# A helical minibinder against GTP cyclohydrolase 1

The starting design is a 92-residue minibinder that lays two helices across GTP cyclohydrolase 1 from Actinomycetes, the enzyme that begins folate synthesis from GTP. In helix 1, Phe18, Met22, Tyr23 and Phe26 face the target's Leu8, Phe9, Met40, Leu42 and Pro49, while Asp27 and Lys30 form salt bridges with its Lys51 and Glu113. In helix 2, Phe71 covers the target's Leu48 and Pro49, Leu75 meets Tyr5 and Leu47, and Leu82 reaches Glu7 and Leu8. Arg64 and Asn67 lie beside the target loop at Met115 and Glu118.

These are in silico predictions: both the structures and the rankings come from a model's view of the interface, and nothing has been measured.

Target sequence: MARAYAELFAGLRVDPAKVLTTSFEANHEELVLVRDIEMMSLCEHHLLPFKGVAHVGYIPGADGRITGLSKLARLVEVFARRPQVQERLTSQIADLLMEKLGPRGVIVVLECEHMCMEMRGIRKTGARTVTSAVRGAFQTDGKVRAEAMALINAR

Starting design: GGGDDDDEEEEEAFAAAFYKEMYEMFDASKARFEKEVREFLARSKGMDPAEREARIEAMRKEKRKRNRKEFGEFLKRAYRDLEELRRRRAAR

Computed backbone of the complex, before any changes:
């Protein structure tokens, strides 16, 4: 299904690696977390939209490199502006951050409403699917992961 | 224009408009359905509960059909618009 419209999205694709071409050294060694990054994507199976928010966090590596807030939002946008599966979208963001910033860890959480989910019966309107991807310190240190999730969930 | 950079800006503007309209269509569909259900519940207070639930499910099925049709038409239009944009660029 997504292949029938692949040309529609081919001109919209940007190399995600180029989003993170600028970073700078800072003496920051604690969690950097951006919550509520709005996103819109298209389910590759039904070509119906899903939308929601992304929460993106990382702990800078030994070199202390960080990136700007707008770069994190742009990274989410670049991966979201494709036919997608929410689980893969979550992992792609996390993996690129690990590769390009060299952080001690990355955590990415998406909370999305799917138009295609309403096609599956009597679930209430507004049901959200939550996916997460954890890497490095967030994977290996339960305290670090728990603190990040508490901040993400602190509405 | 400036060649490849202008082409990139033009396609980015197309993408922004495409996703903005999709976002608006998503919200409009949700709001429309919520209004339809609210109005039905107000006029069906005395209806048999099983019949009431069945009517809401029928409304959900109609919403799903409408969404599939409207988004299908939207994607076809967007595809034609993108092809036209690229034809104009190739002719410049």

## Arginine 68 to leucine

The substitution is arginine 68 to leucine, in helix 2. The mutant ranks far lower than the starting design, which stays the running best. Arg68 has no steady partner on the target; Leu68 gains one, Leu48. Elsewhere, the binder's Arg64 loses the target's Glu118 and Ala78 loses Leu8. Those losses may outweigh the small nonpolar gain.

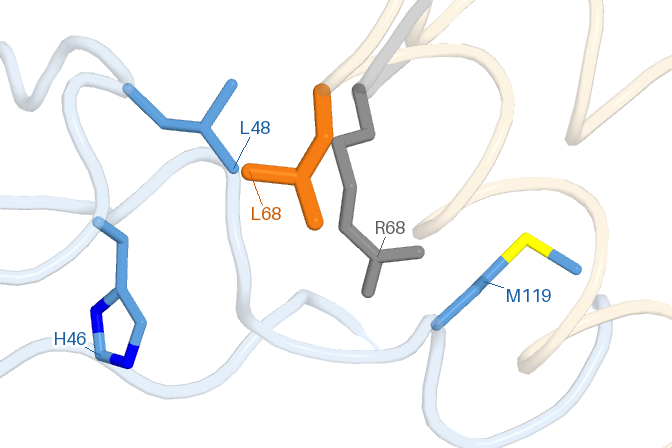
Arginine 68 to leucine, old side chain gray and new one orange, with the target's His46, Leu48 and Met119 in blue. These views use one predicted model apiece and draw its polar contacts as dashes; a bond that most other predictions lack is treated as absent in the text.

## Alanine 16 to tryptophan

Next comes alanine 16 to tryptophan in helix 1. Predicted binding is greatly reduced, and the substitution is dropped. Ala16 only grazes the target's Arg81, and the model cannot place Trp16 reliably. A likely reason is size: a large indole replaces a methyl group where the helix already runs close to the target.

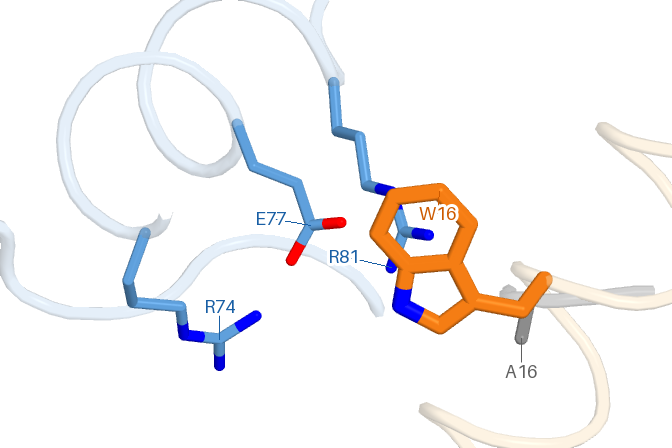
Alanine 16 to tryptophan, laid onto the earlier design's pose, with the target's Arg74, Glu77 and Arg81.

## Phenylalanine 71 to leucine

This mutant carries phenylalanine 71 to leucine, in the middle of helix 2. The modelled interface deteriorates badly, so Phe71 is kept. Phe71 lies over the target's Leu48 and Pro49, whereas Leu71 has no dependable placement. Leucine is still nonpolar, so the loss probably reflects its smaller size and missing aromatic ring.

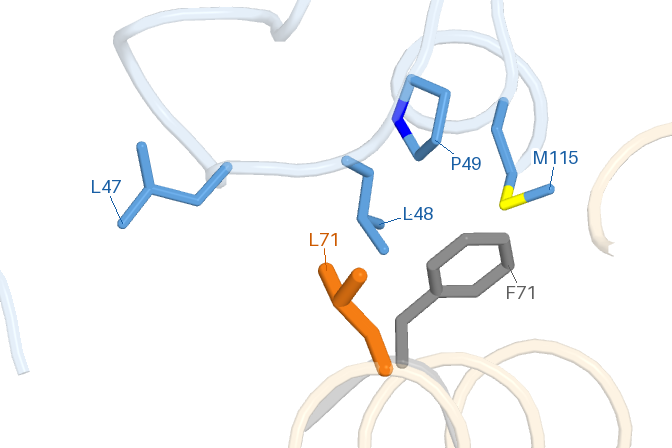
Phenylalanine 71 to leucine, with the target's Leu47, Leu48, Pro49 and Met115.

## Alanine 15 to lysine with tyrosine 79 to phenylalanine

Two substitutions arrive together: alanine 15 to lysine in helix 1 and tyrosine 79 to phenylalanine in helix 2. The pair ranks far lower, and neither is carried forward. Lys15 now lies along the target's Leu12, and Phe79 against Glu7, where Ala15 and Tyr79 made only marginal contacts. Meanwhile the binder's Leu75 loses Leu47 and Ala78 loses Leu8. A charged lysine beside a leucine is a plausible cost, but the two changes cannot be separated.

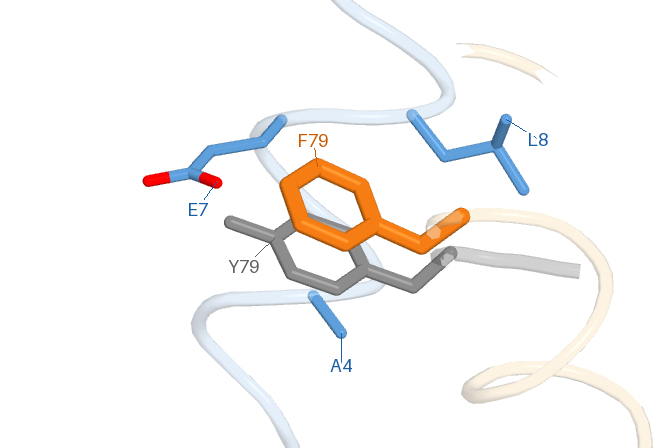
Tyrosine 79 to phenylalanine, with the target's Ala4, Glu7 and Leu8.

## Phenylalanine 26 to asparagine

Here the substitution is phenylalanine 26 to asparagine, in helix 1. Predicted binding falls sharply, and the starting design remains the running best. Phe26 touches the target's Pro49, Lys51, Glu113 and Met115; Asn26 has no reliable position. Asparagine is smaller and polar, which probably suits this largely nonpolar pocket poorly.

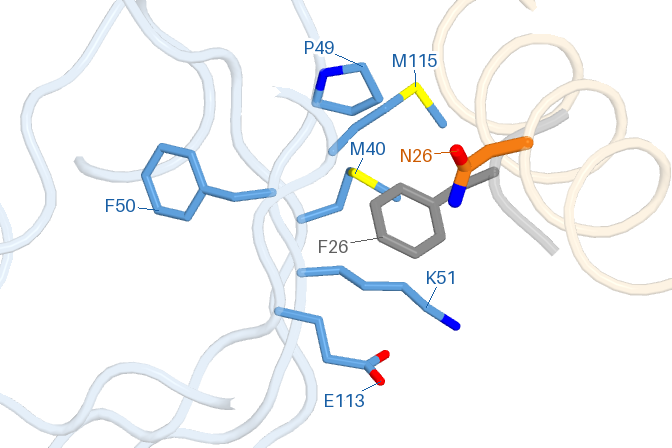
Phenylalanine 26 to asparagine, laid onto the earlier design's pose, with the target's Met40, Pro49, Phe50, Lys51, Glu113 and Met115.

## Lysine 30 to leucine

Lysine 30 to leucine alters the next turn of helix 1. The mutant ranks far below the running best and is set aside. Lys30 pairs with the target's Glu113 and lies against Thr125, while Leu30 keeps no steady contact. The binder's Phe18 and Ala78 also lose Leu8. Leucine cannot answer the negative charge of Glu113, which likely explains part of the drop.

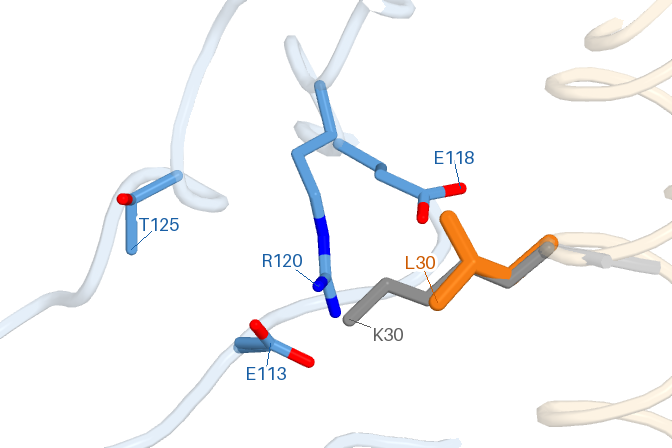
Lysine 30 to leucine, with the target's Glu113, Glu118, Arg120 and Thr125.

## Tyrosine 23 to serine with tyrosine 79 to leucine

This mutant combines tyrosine 23 to serine in helix 1 with tyrosine 79 to leucine in helix 2. The modelled interface improves, and both substitutions enter the running best. Tyr23 lay against the target's Met40 and Lys51; Ser23 instead hydrogen-bonds to Lys51. Leu79 settles against Leu8, which Tyr79 only brushed.

Around them, Phe26 gains Met40, and Tyr19 and Arg60 gain hydrogen bonds to the backbone of Arg82 and Lys124. Phe18 and Ala78 lose Leu8, and Met22 loses Leu42. Nonpolar Leu79 probably suits Leu8, but the gain belongs to the pair.

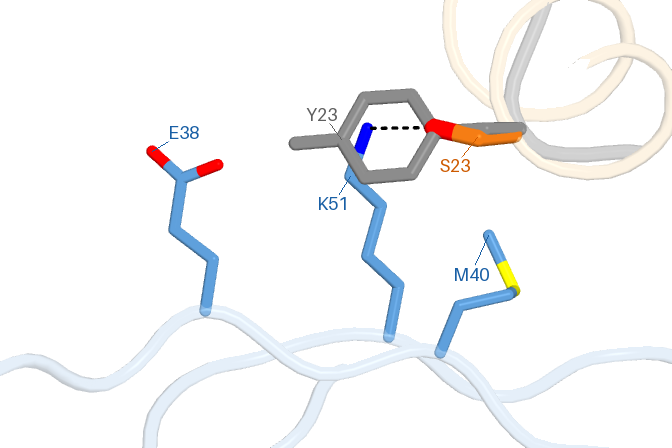
Tyrosine 23 to serine, with the target's Glu38, Met40 and Lys51.

## Phenylalanine 26 to tyrosine

Position 26 returns, now as phenylalanine 26 to tyrosine. The mutant ranks lower, a clear drop but not among the steepest, and Phe26 stays. Tyr26 keeps the target's Met40, Pro49, Lys51 and Met115 but loses Glu113, and Arg60 loses its hydrogen bond to the backbone of Lys124. The added hydroxyl may be unwelcome in so nonpolar a setting.

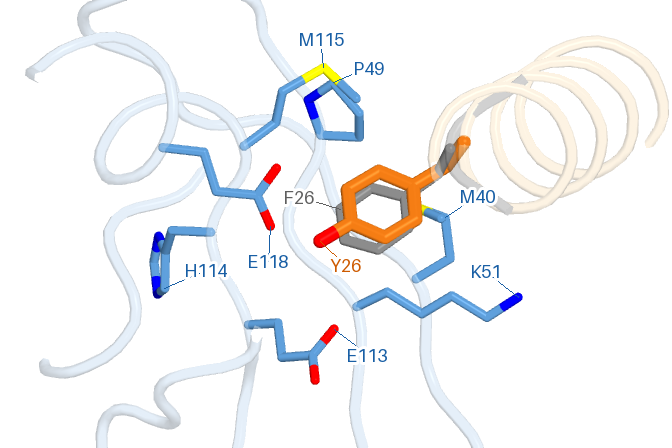
Phenylalanine 26 to tyrosine, with the target's Met40, Pro49, Lys51, Glu113, His114, Met115 and Glu118.

## Methionine 22 to phenylalanine

Methionine 22 to phenylalanine places a ring one turn before Phe26. Predicted binding is much reduced, so Met22 remains. This is surprising from its own contacts: Phe22 keeps the target's Met40 and Pro49 and adds Leu42. The losses lie elsewhere, in the hydrogen bonds from Tyr19 and Arg60 to the target's backbone and in Leu75's contact with Leu47. A stiffer, bulkier ring may disturb its surroundings, though the contacts do not settle it.

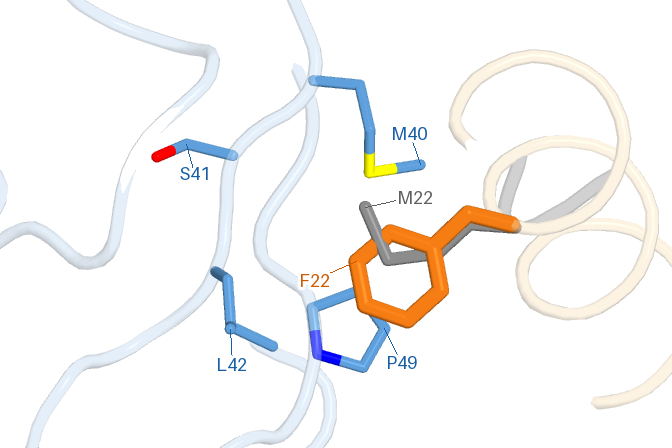
Methionine 22 to phenylalanine, with the target's Met40, Ser41, Leu42 and Pro49.

## Phenylalanine 33 to histidine with arginine 60 to histidine

Two histidines come in together, phenylalanine 33 to histidine in helix 1 and arginine 60 to histidine in helix 2. Predicted binding is essentially unchanged, and the running best stands. His33 gains the target's Met119, where Phe33 had no steady partner. His60 keeps Arg120 and a hydrogen bond to the backbone of Gly121, but gives up Arg60's salt bridge with Glu118 and its other backbone hydrogen bonds. Gains and losses may offset each other.

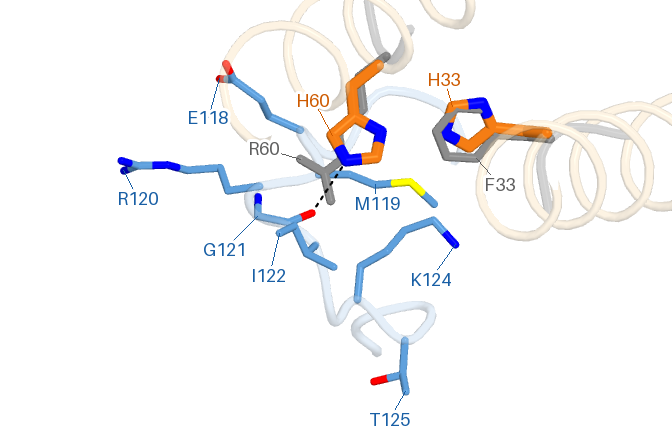
Arginine 60 and phenylalanine 33, both to histidine, with the target's Glu118, Met119, Arg120, Gly121, Ile122, Lys124 and Thr125.

## Tyrosine 19 to tryptophan

Tyrosine 19 to tryptophan enlarges an aromatic side chain in helix 1. The mutant ranks higher and becomes the running best, with Ser23 and Leu79 still in place. Tyr19 touched the target's Arg81 and hydrogen-bonded to the backbone of Arg82. Trp19 gives up that bond but spreads over Met40, Ser41, Leu42, Arg81 and Arg82. Its larger aromatic surface is the likely advantage, even though Glu12 loses a salt bridge with the target's Arg74.

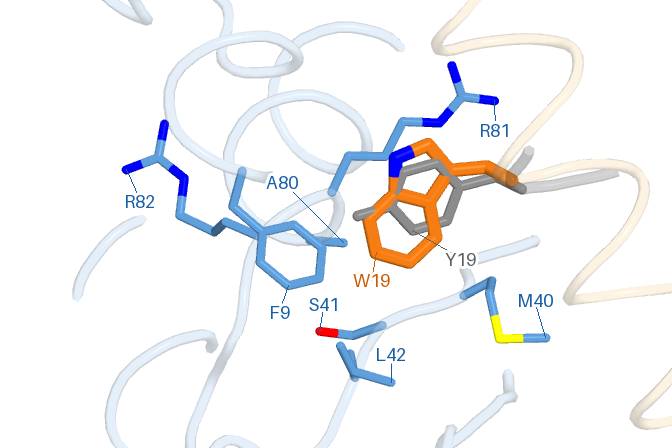
Tyrosine 19 to tryptophan, with the target's Phe9, Met40, Ser41, Leu42, Ala80, Arg81 and Arg82.

## Glutamate 34 to arginine

Glutamate 34 to arginine reverses a charge near the end of helix 1. The ranking hardly moves, and Glu34 is retained. It only grazes the target's Thr125, and Arg34 finds no steady contact, so there was probably little here to lose.

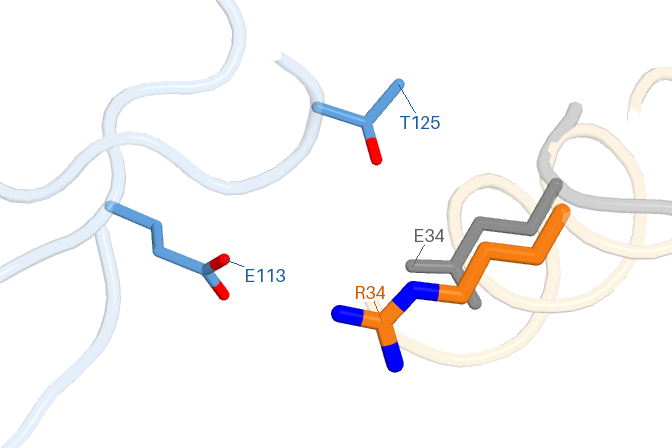
Glutamate 34 to arginine, with the target's Glu113 and Thr125.

## Glutamate 57 to lysine

In helix 2, glutamate 57 to lysine is another charge reversal. Predicted binding is about the same, and the substitution is not kept. Neither side chain holds a steady target contact, which fits the flat result, although nearby Glu53 loses its contact with Gly121.

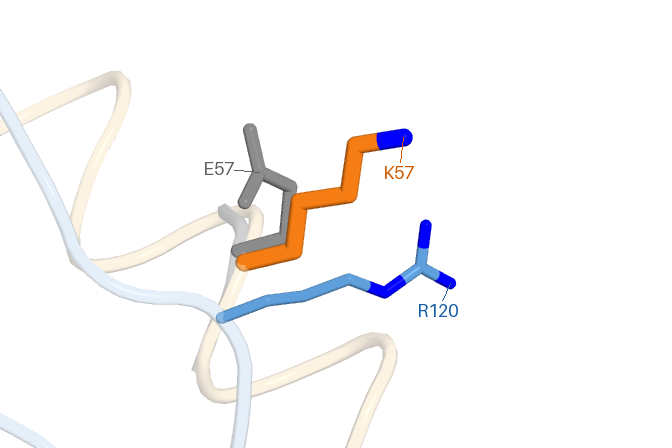
Glutamate 57 to lysine, with the target's Arg120.

## Glutamate 57 to aspartate

Glutamate 57 to aspartate keeps the charge and shortens the side chain. Again the mutant ranks level with the running best, which does not change. Asp57 has no steady partner either. Glu53 loses Gly121 and Arg60 loses a hydrogen bond to the backbone of Met119, apparently at little cost.

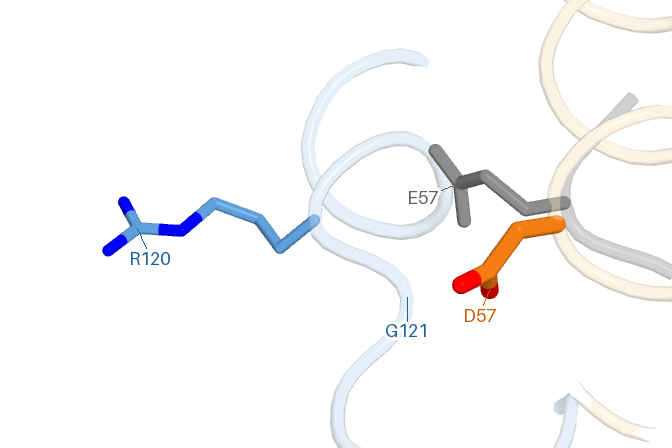
Glutamate 57 to aspartate, with the target's Arg120 and Gly121.

## Phenylalanine 26 to leucine with glutamate 34 to alanine

This mutant joins phenylalanine 26 to leucine with glutamate 34 to alanine, both in helix 1. The modelled interface deteriorates severely, and both are rejected. Leu26 retains the target's Pro49, Lys51 and Met115 but loses Met40 and Glu113; Ala34 loses only a marginal touch on Thr125. The smaller, non-aromatic side chain at 26 is the likelier cause, since arginine at 34 made little difference, but alanine 34 was not tried alone.

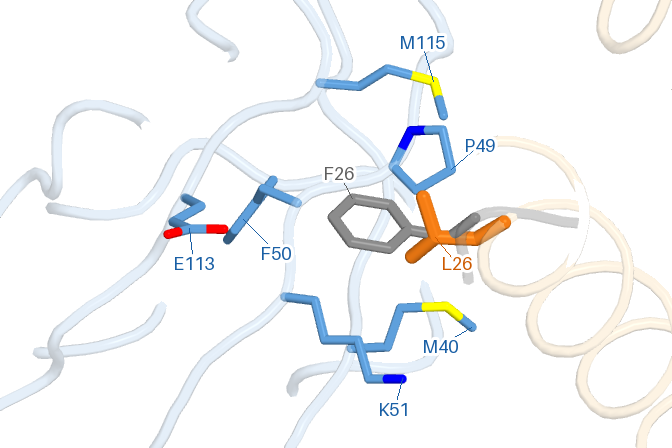
Phenylalanine 26 to leucine, with the target's Met40, Pro49, Phe50, Lys51, Glu113 and Met115.

## Lysine 76 to glutamate

Lysine 76 to glutamate reverses a charge in helix 2. Predicted binding is unchanged within the model's resolution, and Lys76 stays. Lys76 lightly touches the target's Tyr5; Glu76 does the same and also reaches Met1. Arg64 gains a salt bridge with Glu118 while Glu53 loses Gly121. Such an edge position probably has little influence.

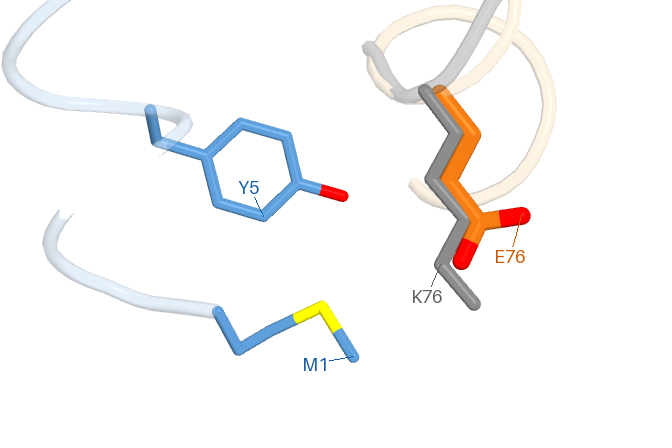
Lysine 76 to glutamate, with the target's Met1 and Tyr5.

## The final design

The overall best is the starting design with Trp19, Ser23 and Leu79. It ranks higher than the start, and its interface is predicted with confidence.

Final design: GGGDDDDEEEEEAFAAAFWKEMSEMFDASKARFEKEVREFLARSKGMDPAEREARIEAMRKEKRKRNRKEFGEFLKRALRDLEELRRRRAAR

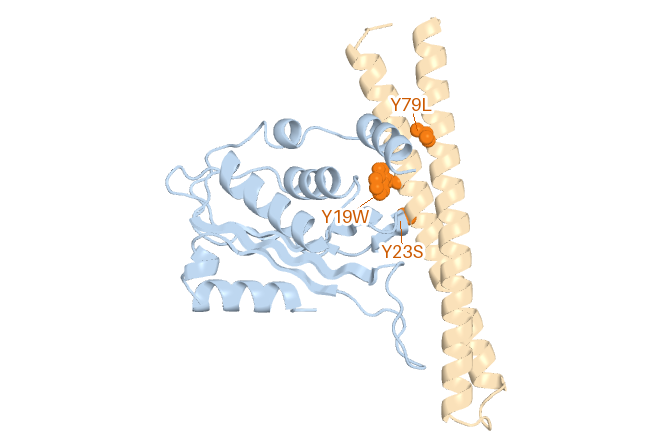
The whole final complex, target pale blue and binder pale orange, with the side chains that differ from the start as orange spheres.

## What this target wants from a binder

The predictions favor a nonpolar, partly aromatic face against the target's strands. Position 26 wants phenylalanine: tyrosine ranks lower, asparagine far lower, and leucine far lower alongside a change at 34. Position 71 also favors phenylalanine over leucine. Position 22 favors methionine over phenylalanine, so more ring is not always better, while position 19 rewards tryptophan's reach across Met40, Leu42 and the neighboring arginines.

Charge matters where it has a partner. Lys30 suits the target's Glu113, and leucine there is strongly disfavored. Asp27 pairs with Lys51, though it was never varied. Near the loop from Glu118 to Ile122, Arg60, Lys63 and Glu53 supply polar contacts, yet histidine at 60, tried with histidine at 33, ranks level, so no single one of Arg60's bonds looks essential.

Serine 23 and leucine 79 are favored as a pair; their separate shares are unknown. Positions 34, 57 and 76 tolerate the charge changes tried. The predictions advise against tryptophan at 16 and leucine at 68, and against lysine at 15 together with phenylalanine at 79. Position 68 carries a wider caution: a side chain can gain a contact of its own while the interface around it gets worse.